Nanobody substitutions against a bacterial toxin 50 domain-containing protein

A leucine on one of the target's helices stood out at this site, because the starting nanobody reached it with both CDR2 and CDR3. The target was a bacterial toxin 50 domain-containing protein from Peptoniphilaceae, and the sequence used may be just one domain of it. All structures and binding outcomes here were computed by a predictive model, not measured.

Target sequence: MPKSLSAFQKLKYENIEEYEKLKDHVFIQNNFNKGIWKDKVNFDKQKRHMQSTAGENKSYFYDDIDIEKLYNDYKMTGRIEKDRKGNRKSTEKITLNEKKELGIDFYTNRSINAITIHYGKTGVHLVPTFFDTGE

Starting nanobody: QLQLVESGGGLVQAGGSMRLSCAASGSIVSNRMGWHRQAPGKQRELVAAISFFGPNYDDSVKGRFTISRDNTKNTVYLQMNSLKVEDTAVYYCARARNPFSTNFHYWGQGTQVTVSS

A model of the two together, with the target as the first chain:
Amino acid sequence: MPKSLSAFQKLKYENIEEYEKLKDHVFIQNNFNKGIWKDKVNFDKQKRHMQSTAGENKSYFYDDIDIEKLYNDYKMTGRIEKDRKGNRKSTEKITLNEKKELGIDFYTNRSINAITIHYGKTGVHLVPTFFDTGE
Amino acid sequence: QLQLVESGGGLVQAGGSMRLSCAASGSIVSNRMGWHRQAPGKQRELVAAISFFGPNYDDSVKGRFTISRDNTKNTVYLQMNSLKVEDTAVYYCARARNPFSTNFHYWGQGTQVTVSS
Repeated sequence: MPKSLSAFQKLKYENIEEYEKLKDHVFIQNNFNKGIWKDKVNFDKQKRHMQSTAGENKSYFYDDIDIEKLYNDYKMTGRIEKDRKGNRKSTEKITLNEKKELGIDFYTNRSINAITIHYGKTGVHLVPTFFDTGE
Repeated sequence: QLQLVESGGGLVQAGGSMRLSCAASGSIVSNRMGWHRQAPGKQRELVAAISFFGPNYDDSVKGRFTISRDNTKNTVYLQMNSLKVEDTAVYYCARARNPFSTNFHYWGQGTQVTVSS
């Protein structure tokens, strides 16, 4: 065994959950650095999830929510979804720990408790989400 | 409810040293942590920041100040040596939600550092 571990190897050993989260955030940052993803909200896509412009039968954010601020505040704080082979996808799921009135889940008519960020070449968009925790 | 609590400020003579501490209520491993200061009549400025990927410093404090962290205690430190009167300010601990953000999202109440001649 080597006398010391790299910072990443030490973190993996000490706290696997924090290690995997950090790797997800590095993955997102690398896609920005390489120009594969655009680090800016794509409002043409985002309008499909806003109160006044969402289609029928869709969850939405209230129109007065500052989506750019929400994005910049929460990007790279959650976990990247993985496909069935374990490869990272282009979506980040974020559970909201704070009580915020951000929008409505269509199916339950309850305030959302999570968001999903969709990363892409032309920009990002945020999708409101509700996880049923028995509440 | 993430909390940041600064300690260690006070009065010190020029040329002296002081160590500030910032205790966080949760893990700081995946965060960028920073120390900012605000002197009377001036805008708040970043002094030093640290993430998993290492520290960075404002040019005015390089070689005199050292930022460090102890992840097991969720604590960030600012060691300030060779203090000058112009270092007098309220010092704020700050936390960004991810290791790459240039925006800080959580702030402490601040601690006064006064350097007398």

Numbering is sequential along each chain, not by an antibody scheme. At the start, binder F52 and F53 lay on a hydrophobic patch around that leucine, L22. CDR1 met target L11 and E18, while CDR3 stretched from target H25 to the segment spanning D73 to T77. Every substitution below was made in the binder.

Trial 1. N56D, in CDR2, left computed binding about level. Neither asparagine nor aspartate made lasting contact with the target, so the added negative charge apparently had little to act on. The starting design remained the running best.

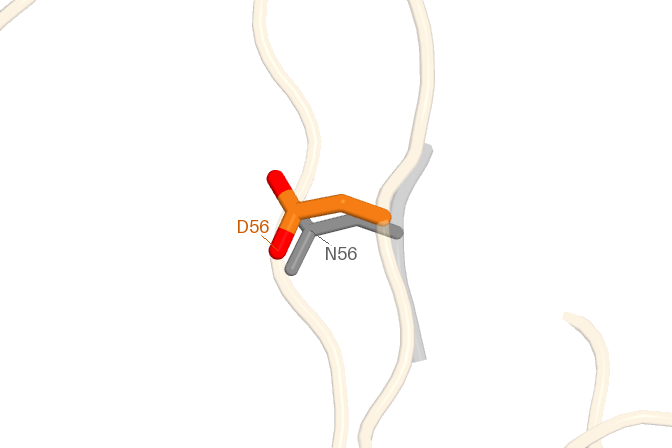
N56D, with the old side chain gray and the new one orange; target residues, blue in other close-ups, are too distant to appear. Only one of the repeated predictions is pictured each time, with dashes for its possible hydrogen bonds; the text follows the consensus of the predictions, so the two can differ.

Trial 2. F52Y, in CDR2, was a large predicted loss. The phenylalanine had rested against target A7, F8, L11 and L22, whereas the tyrosine variant could not be placed reliably. That patch is nonpolar and probably offered the added hydroxyl no hydrogen-bond partner.

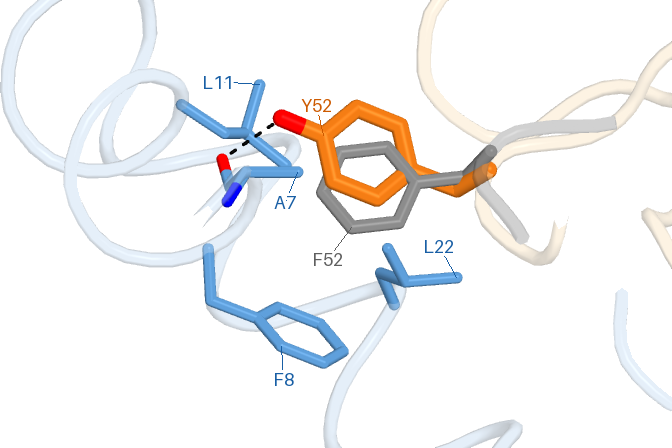
F52Y beside target A7, F8, L11 and L22.

Trial 3. F52W underperformed badly in silico. No dependable binding arrangement emerged to replace the phenylalanine's fit against the hydrophobic patch. Tryptophan is also aromatic and largely nonpolar, so its greater bulk or different shape was the likely problem. Binder F52 stayed.

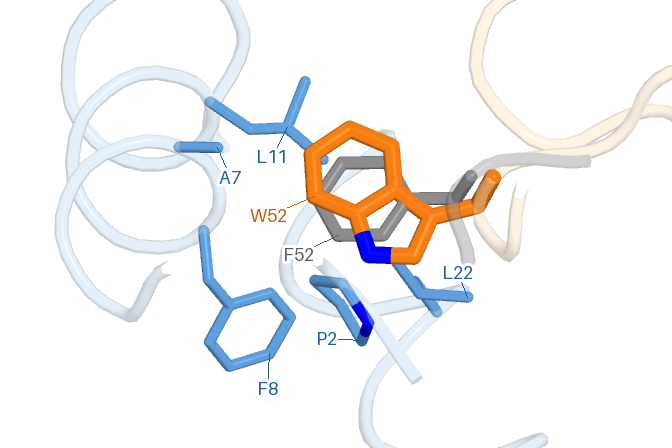
F52W with target P2, A7, F8, L11 and L22.

Trial 4. With P99F, in CDR3, computed binding went down sharply. Proline had nestled against target L22 and H25, and the variant's position on the target was uncertain. The substitution both enlarged the side chain and freed the backbone from proline's constraint, and either change could have disturbed the loop.

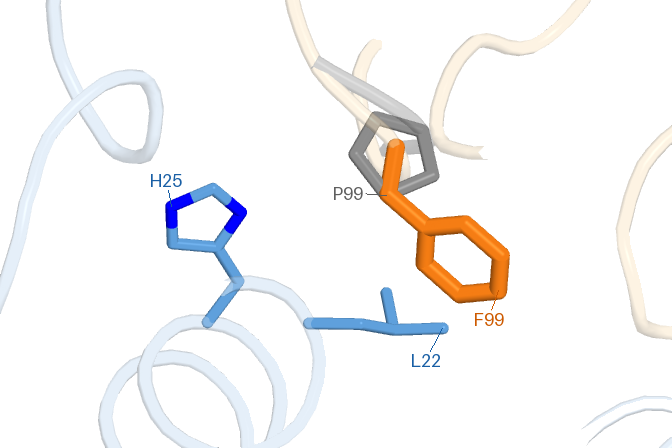
P99F next to target L22 and H25.

Trial 5. F53N, in CDR2, was a predicted gain and became the running best. The phenylalanine had touched target F8, L22 and V26, while asparagine held no consistent contact. Elsewhere, binder S27 and V29 picked up target E18, binder S30 reached target L22, and binder F52 let go of target A7 and L11. Removing a bulky ring may have let CDR1 settle closer to the helix, which suggests that a residue can make plausible contacts and still hinder the overall fit.

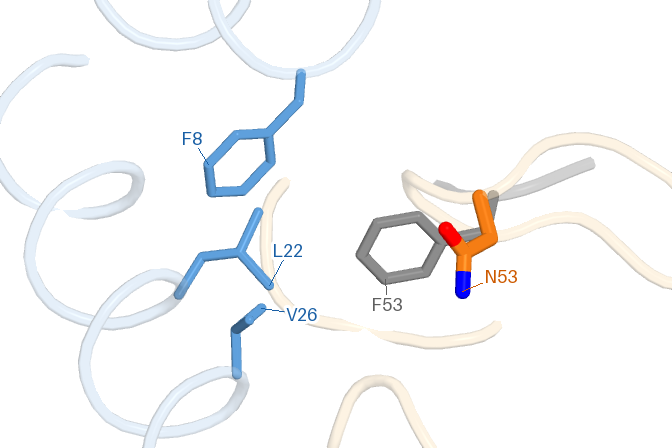
F53N with target F8, L22 and V26.

Trial 6. S30T, in CDR1, was far inferior by the score to the new running best. Serine had hydrogen-bonded to target E18 and leaned on L22, but threonine yielded no trustworthy complex. Since threonine keeps the hydroxyl, its extra methyl probably crowded the spot or turned that hydroxyl away from the glutamate.

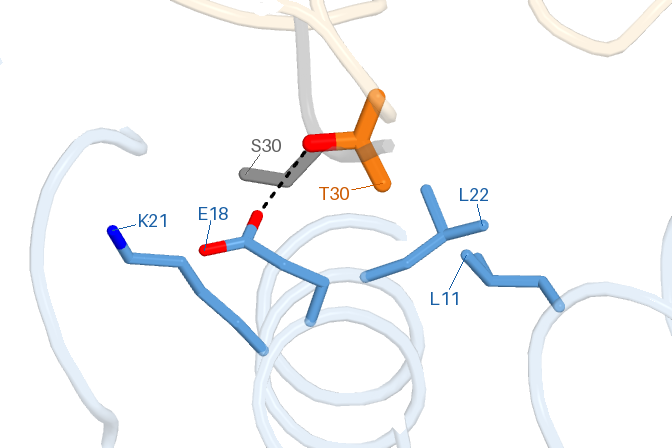
S30T among target L11, E18, K21 and L22.

Trial 7. R97K, in CDR3, underperformed in silico. Arginine had lain against target D73, forming a salt bridge with its side chain and a hydrogen bond to its backbone. Lysine only rested against target T77. Positive charge alone seemed insufficient, perhaps because arginine's flat guanidinium group can engage a carboxylate and a backbone carbonyl together.

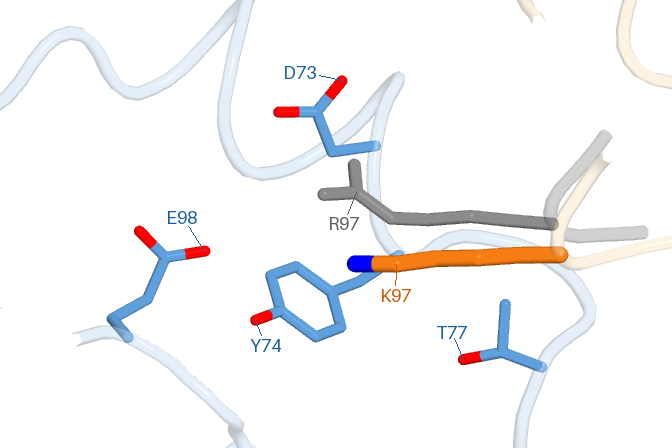
R97K near target D73, Y74, T77 and E98.

Trial 8. S27Y, in CDR1, sent computed binding down steeply. Serine had sat against target E18, but tyrosine found no stable partner, and the nanobody shifted. Binder V29, S30 and F52 lost their contacts with target E18, L22 and F8, respectively. The large ring apparently could not be accommodated in the earlier orientation.

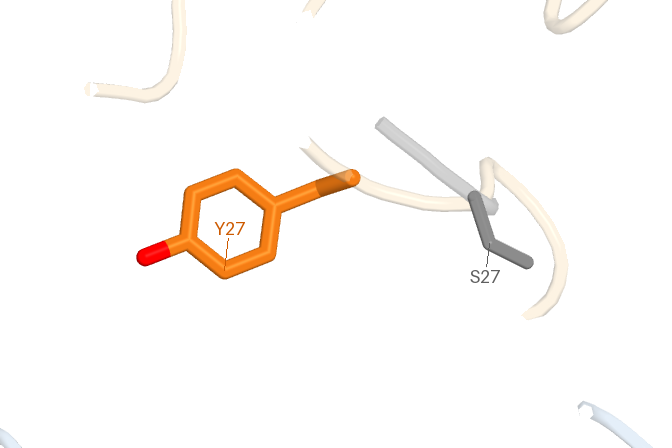
S27Y, with the old binder laid onto the new pose and no target residue near enough to draw.

Trial 9. R97I brought a large predicted loss. In place of the arginine's hold on target D73, there was no well-defined binding mode. Isoleucine is short, branched and uncharged, so its side chain could supply neither the salt bridge nor the hydrogen bond, which plausibly explains the result.

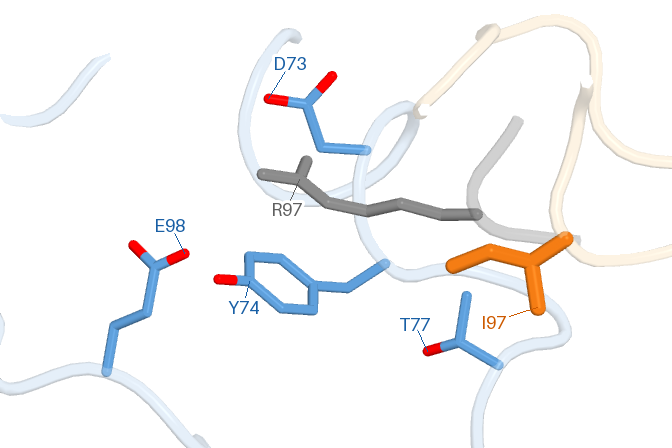
R97I alongside target D73, Y74, T77 and E98.

Trial 10. F52L proved far inferior by the score. In the running best, the phenylalanine covered target F8, L22 and V26, whereas leucine met target P2 in a shifted complex. Binder R97 gained a hydrogen bond to the backbone of target N72, but binder S30 left target L22, and the binder's framework residue N71 lost its hydrogen bond and packing with target E14. Together with the tyrosine and tryptophan results, this suggested a patch suited to phenylalanine's particular size and flat, nonpolar shape.

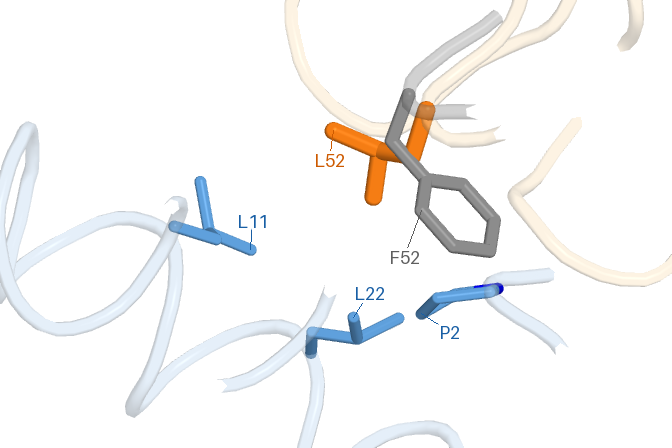
F52L with target P2, L11 and L22, the old binder laid onto the new pose.

Trial 11. V29I, in CDR1, outperformed the running best in silico and was carried forward with F53N. Valine had contacted target L11 and E18, while isoleucine lay against N15 and E18. The extra carbon may have filled the space beside the start of that target helix more snugly.

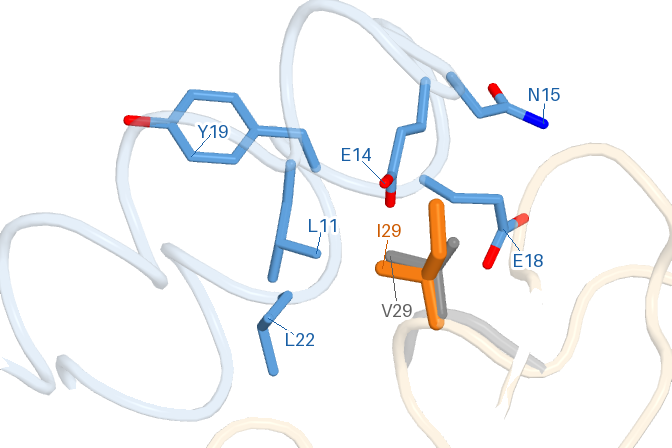
V29I amid target L11, E14, N15, E18, Y19 and L22.

Trial 12. I29L was roughly tied by the score, so isoleucine stayed. Leucine kept the contacts with target N15 and E18 and added L11 and L22. Touching more of the target brought no clear benefit, and the position seemed to accept either branching pattern at this size.

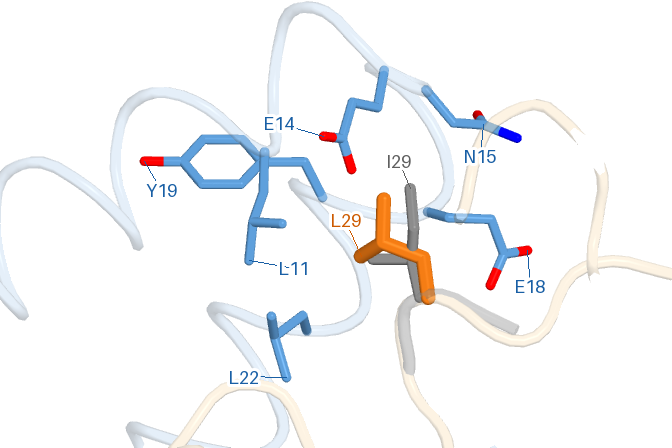
I29L amid target L11, E14, N15, E18, Y19 and L22.

Trial 13. After F100L, in CDR3, computed binding went down a long way. The ring had spanned target H25, V26 and Q29 on the helix and M76 on a loop, and the leucine variant had no reliable placement. A smaller aliphatic side chain probably could not bridge those surfaces as a broad ring did.

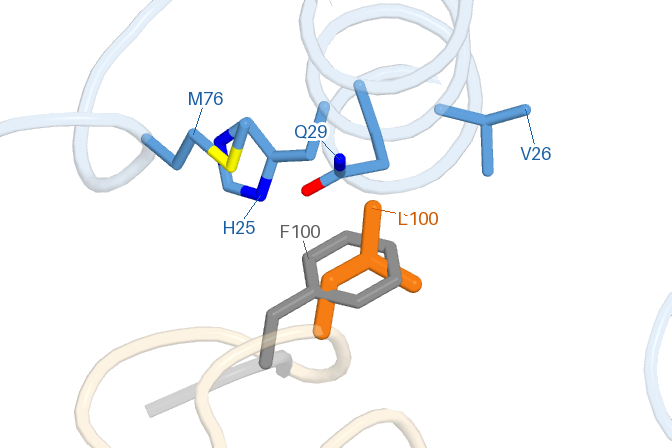
F100L facing target H25, V26, Q29 and M76.

Trial 14. F100H underperformed heavily in silico. The phenylalanine's packing between the target helix and M76 gave way to an uncertain complex. Histidine keeps a flat ring but is smaller and more polar, so this position appeared to need both breadth and hydrophobicity.

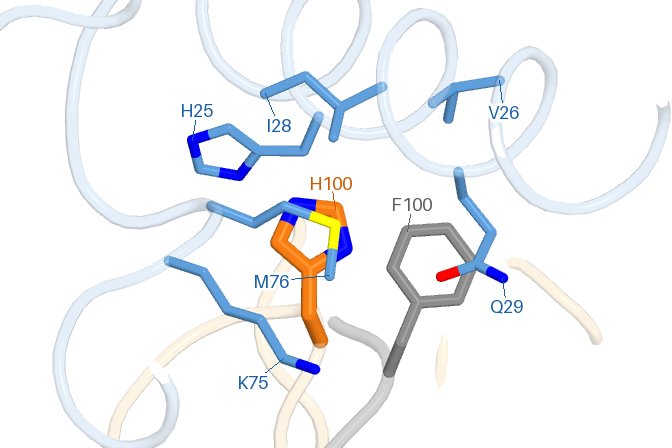
F100H laid onto the earlier design's pose, with target H25, V26, I28, Q29, K75 and M76.

Trial 15. N98S, in CDR3, produced a large predicted loss. Asparagine had hydrogen-bonded to the backbone of target K75 and rested on M76, but with serine the model could not settle on an arrangement. Although also polar, serine may have been too short to preserve those interactions.

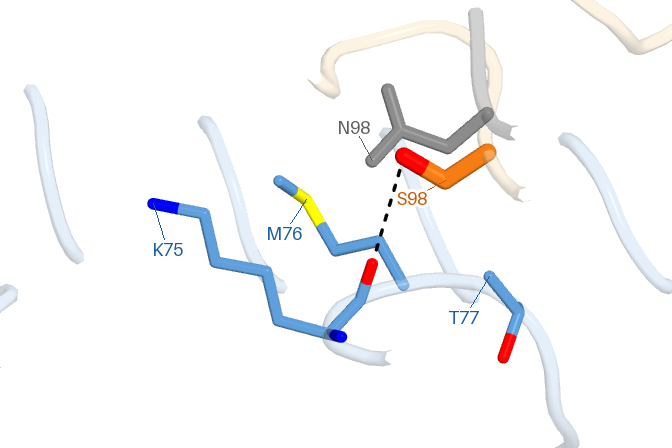
N98S by target K75, M76 and T77.

Trial 16. T102P, in CDR3, was inferior by the score. Neither residue engaged the target steadily, so direct contacts did not explain it. Binder I29 gained target L11, but binder R97 lost its packing and salt bridge with target D73. Proline may have reshaped the loop enough to move the arginine.

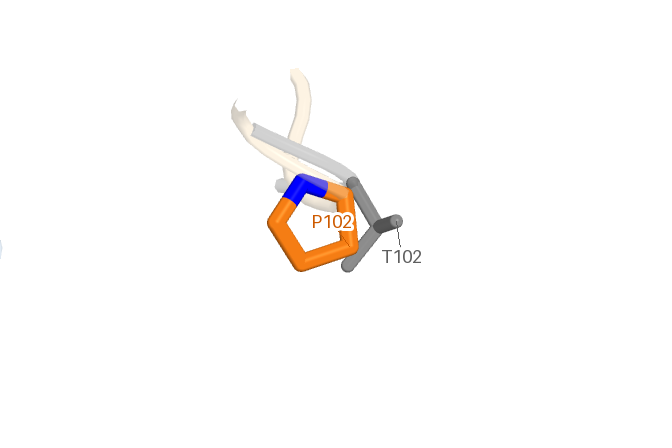
T102P, with no target residue close enough to be shown.

Trial 17. R97Y drove computed binding far down. In the running best, arginine formed salt bridges with target D73 and E98 and hydrogen-bonded to the D73 backbone. Tyrosine lay against target D73 and T77 without any of those polar links. Packing alone seemed a poor replacement at this acidic spot.

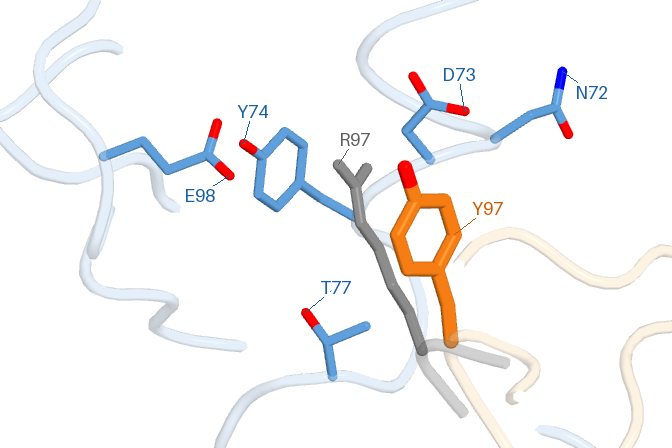
R97Y with target N72, D73, Y74, T77 and E98.

The overall best was the design from trial 11, carrying F53N and V29I. It was far superior to the starting nanobody by the score, and its interface was predicted with confidence.

Final nanobody: QLQLVESGGGLVQAGGSMRLSCAASGSIISNRMGWHRQAPGKQRELVAAISFNGPNYDDSVKGRFTISRDNTKNTVYLQMNSLKVEDTAVYYCARARNPFSTNFHYWGQGTQVTVSS

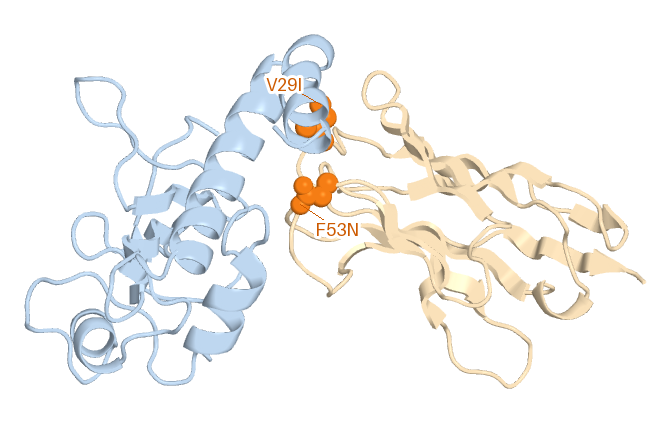
The whole final complex, with the target pale blue, the binder pale orange and the side chains that differ from the start as orange spheres.

For this target, the predictions favored two phenylalanines on the binder: F52 against target F8, L22 and V26, and F100 between target H25, V26, Q29 and M76. Binder P99 sat alongside them on target L22 and H25. Around this core they favored specific polar side chains, namely binder R97 for target D73 and E98, binder N98 for the target K75 backbone, and binder S30 for target E18. The binder's framework residues N71 and T72 also met target E14, though neither was varied.

Elsewhere on the binder, the predictions preferred isoleucine or leucine at 29, a small serine over tyrosine at 27, and asparagine over phenylalanine at 53. They argued against adding bulk at 27, 30 or 99, putting proline at 102, or assuming that a similar residue could stand in at 52, 97, 98 or 100, where even conservative substitutions lowered computed binding.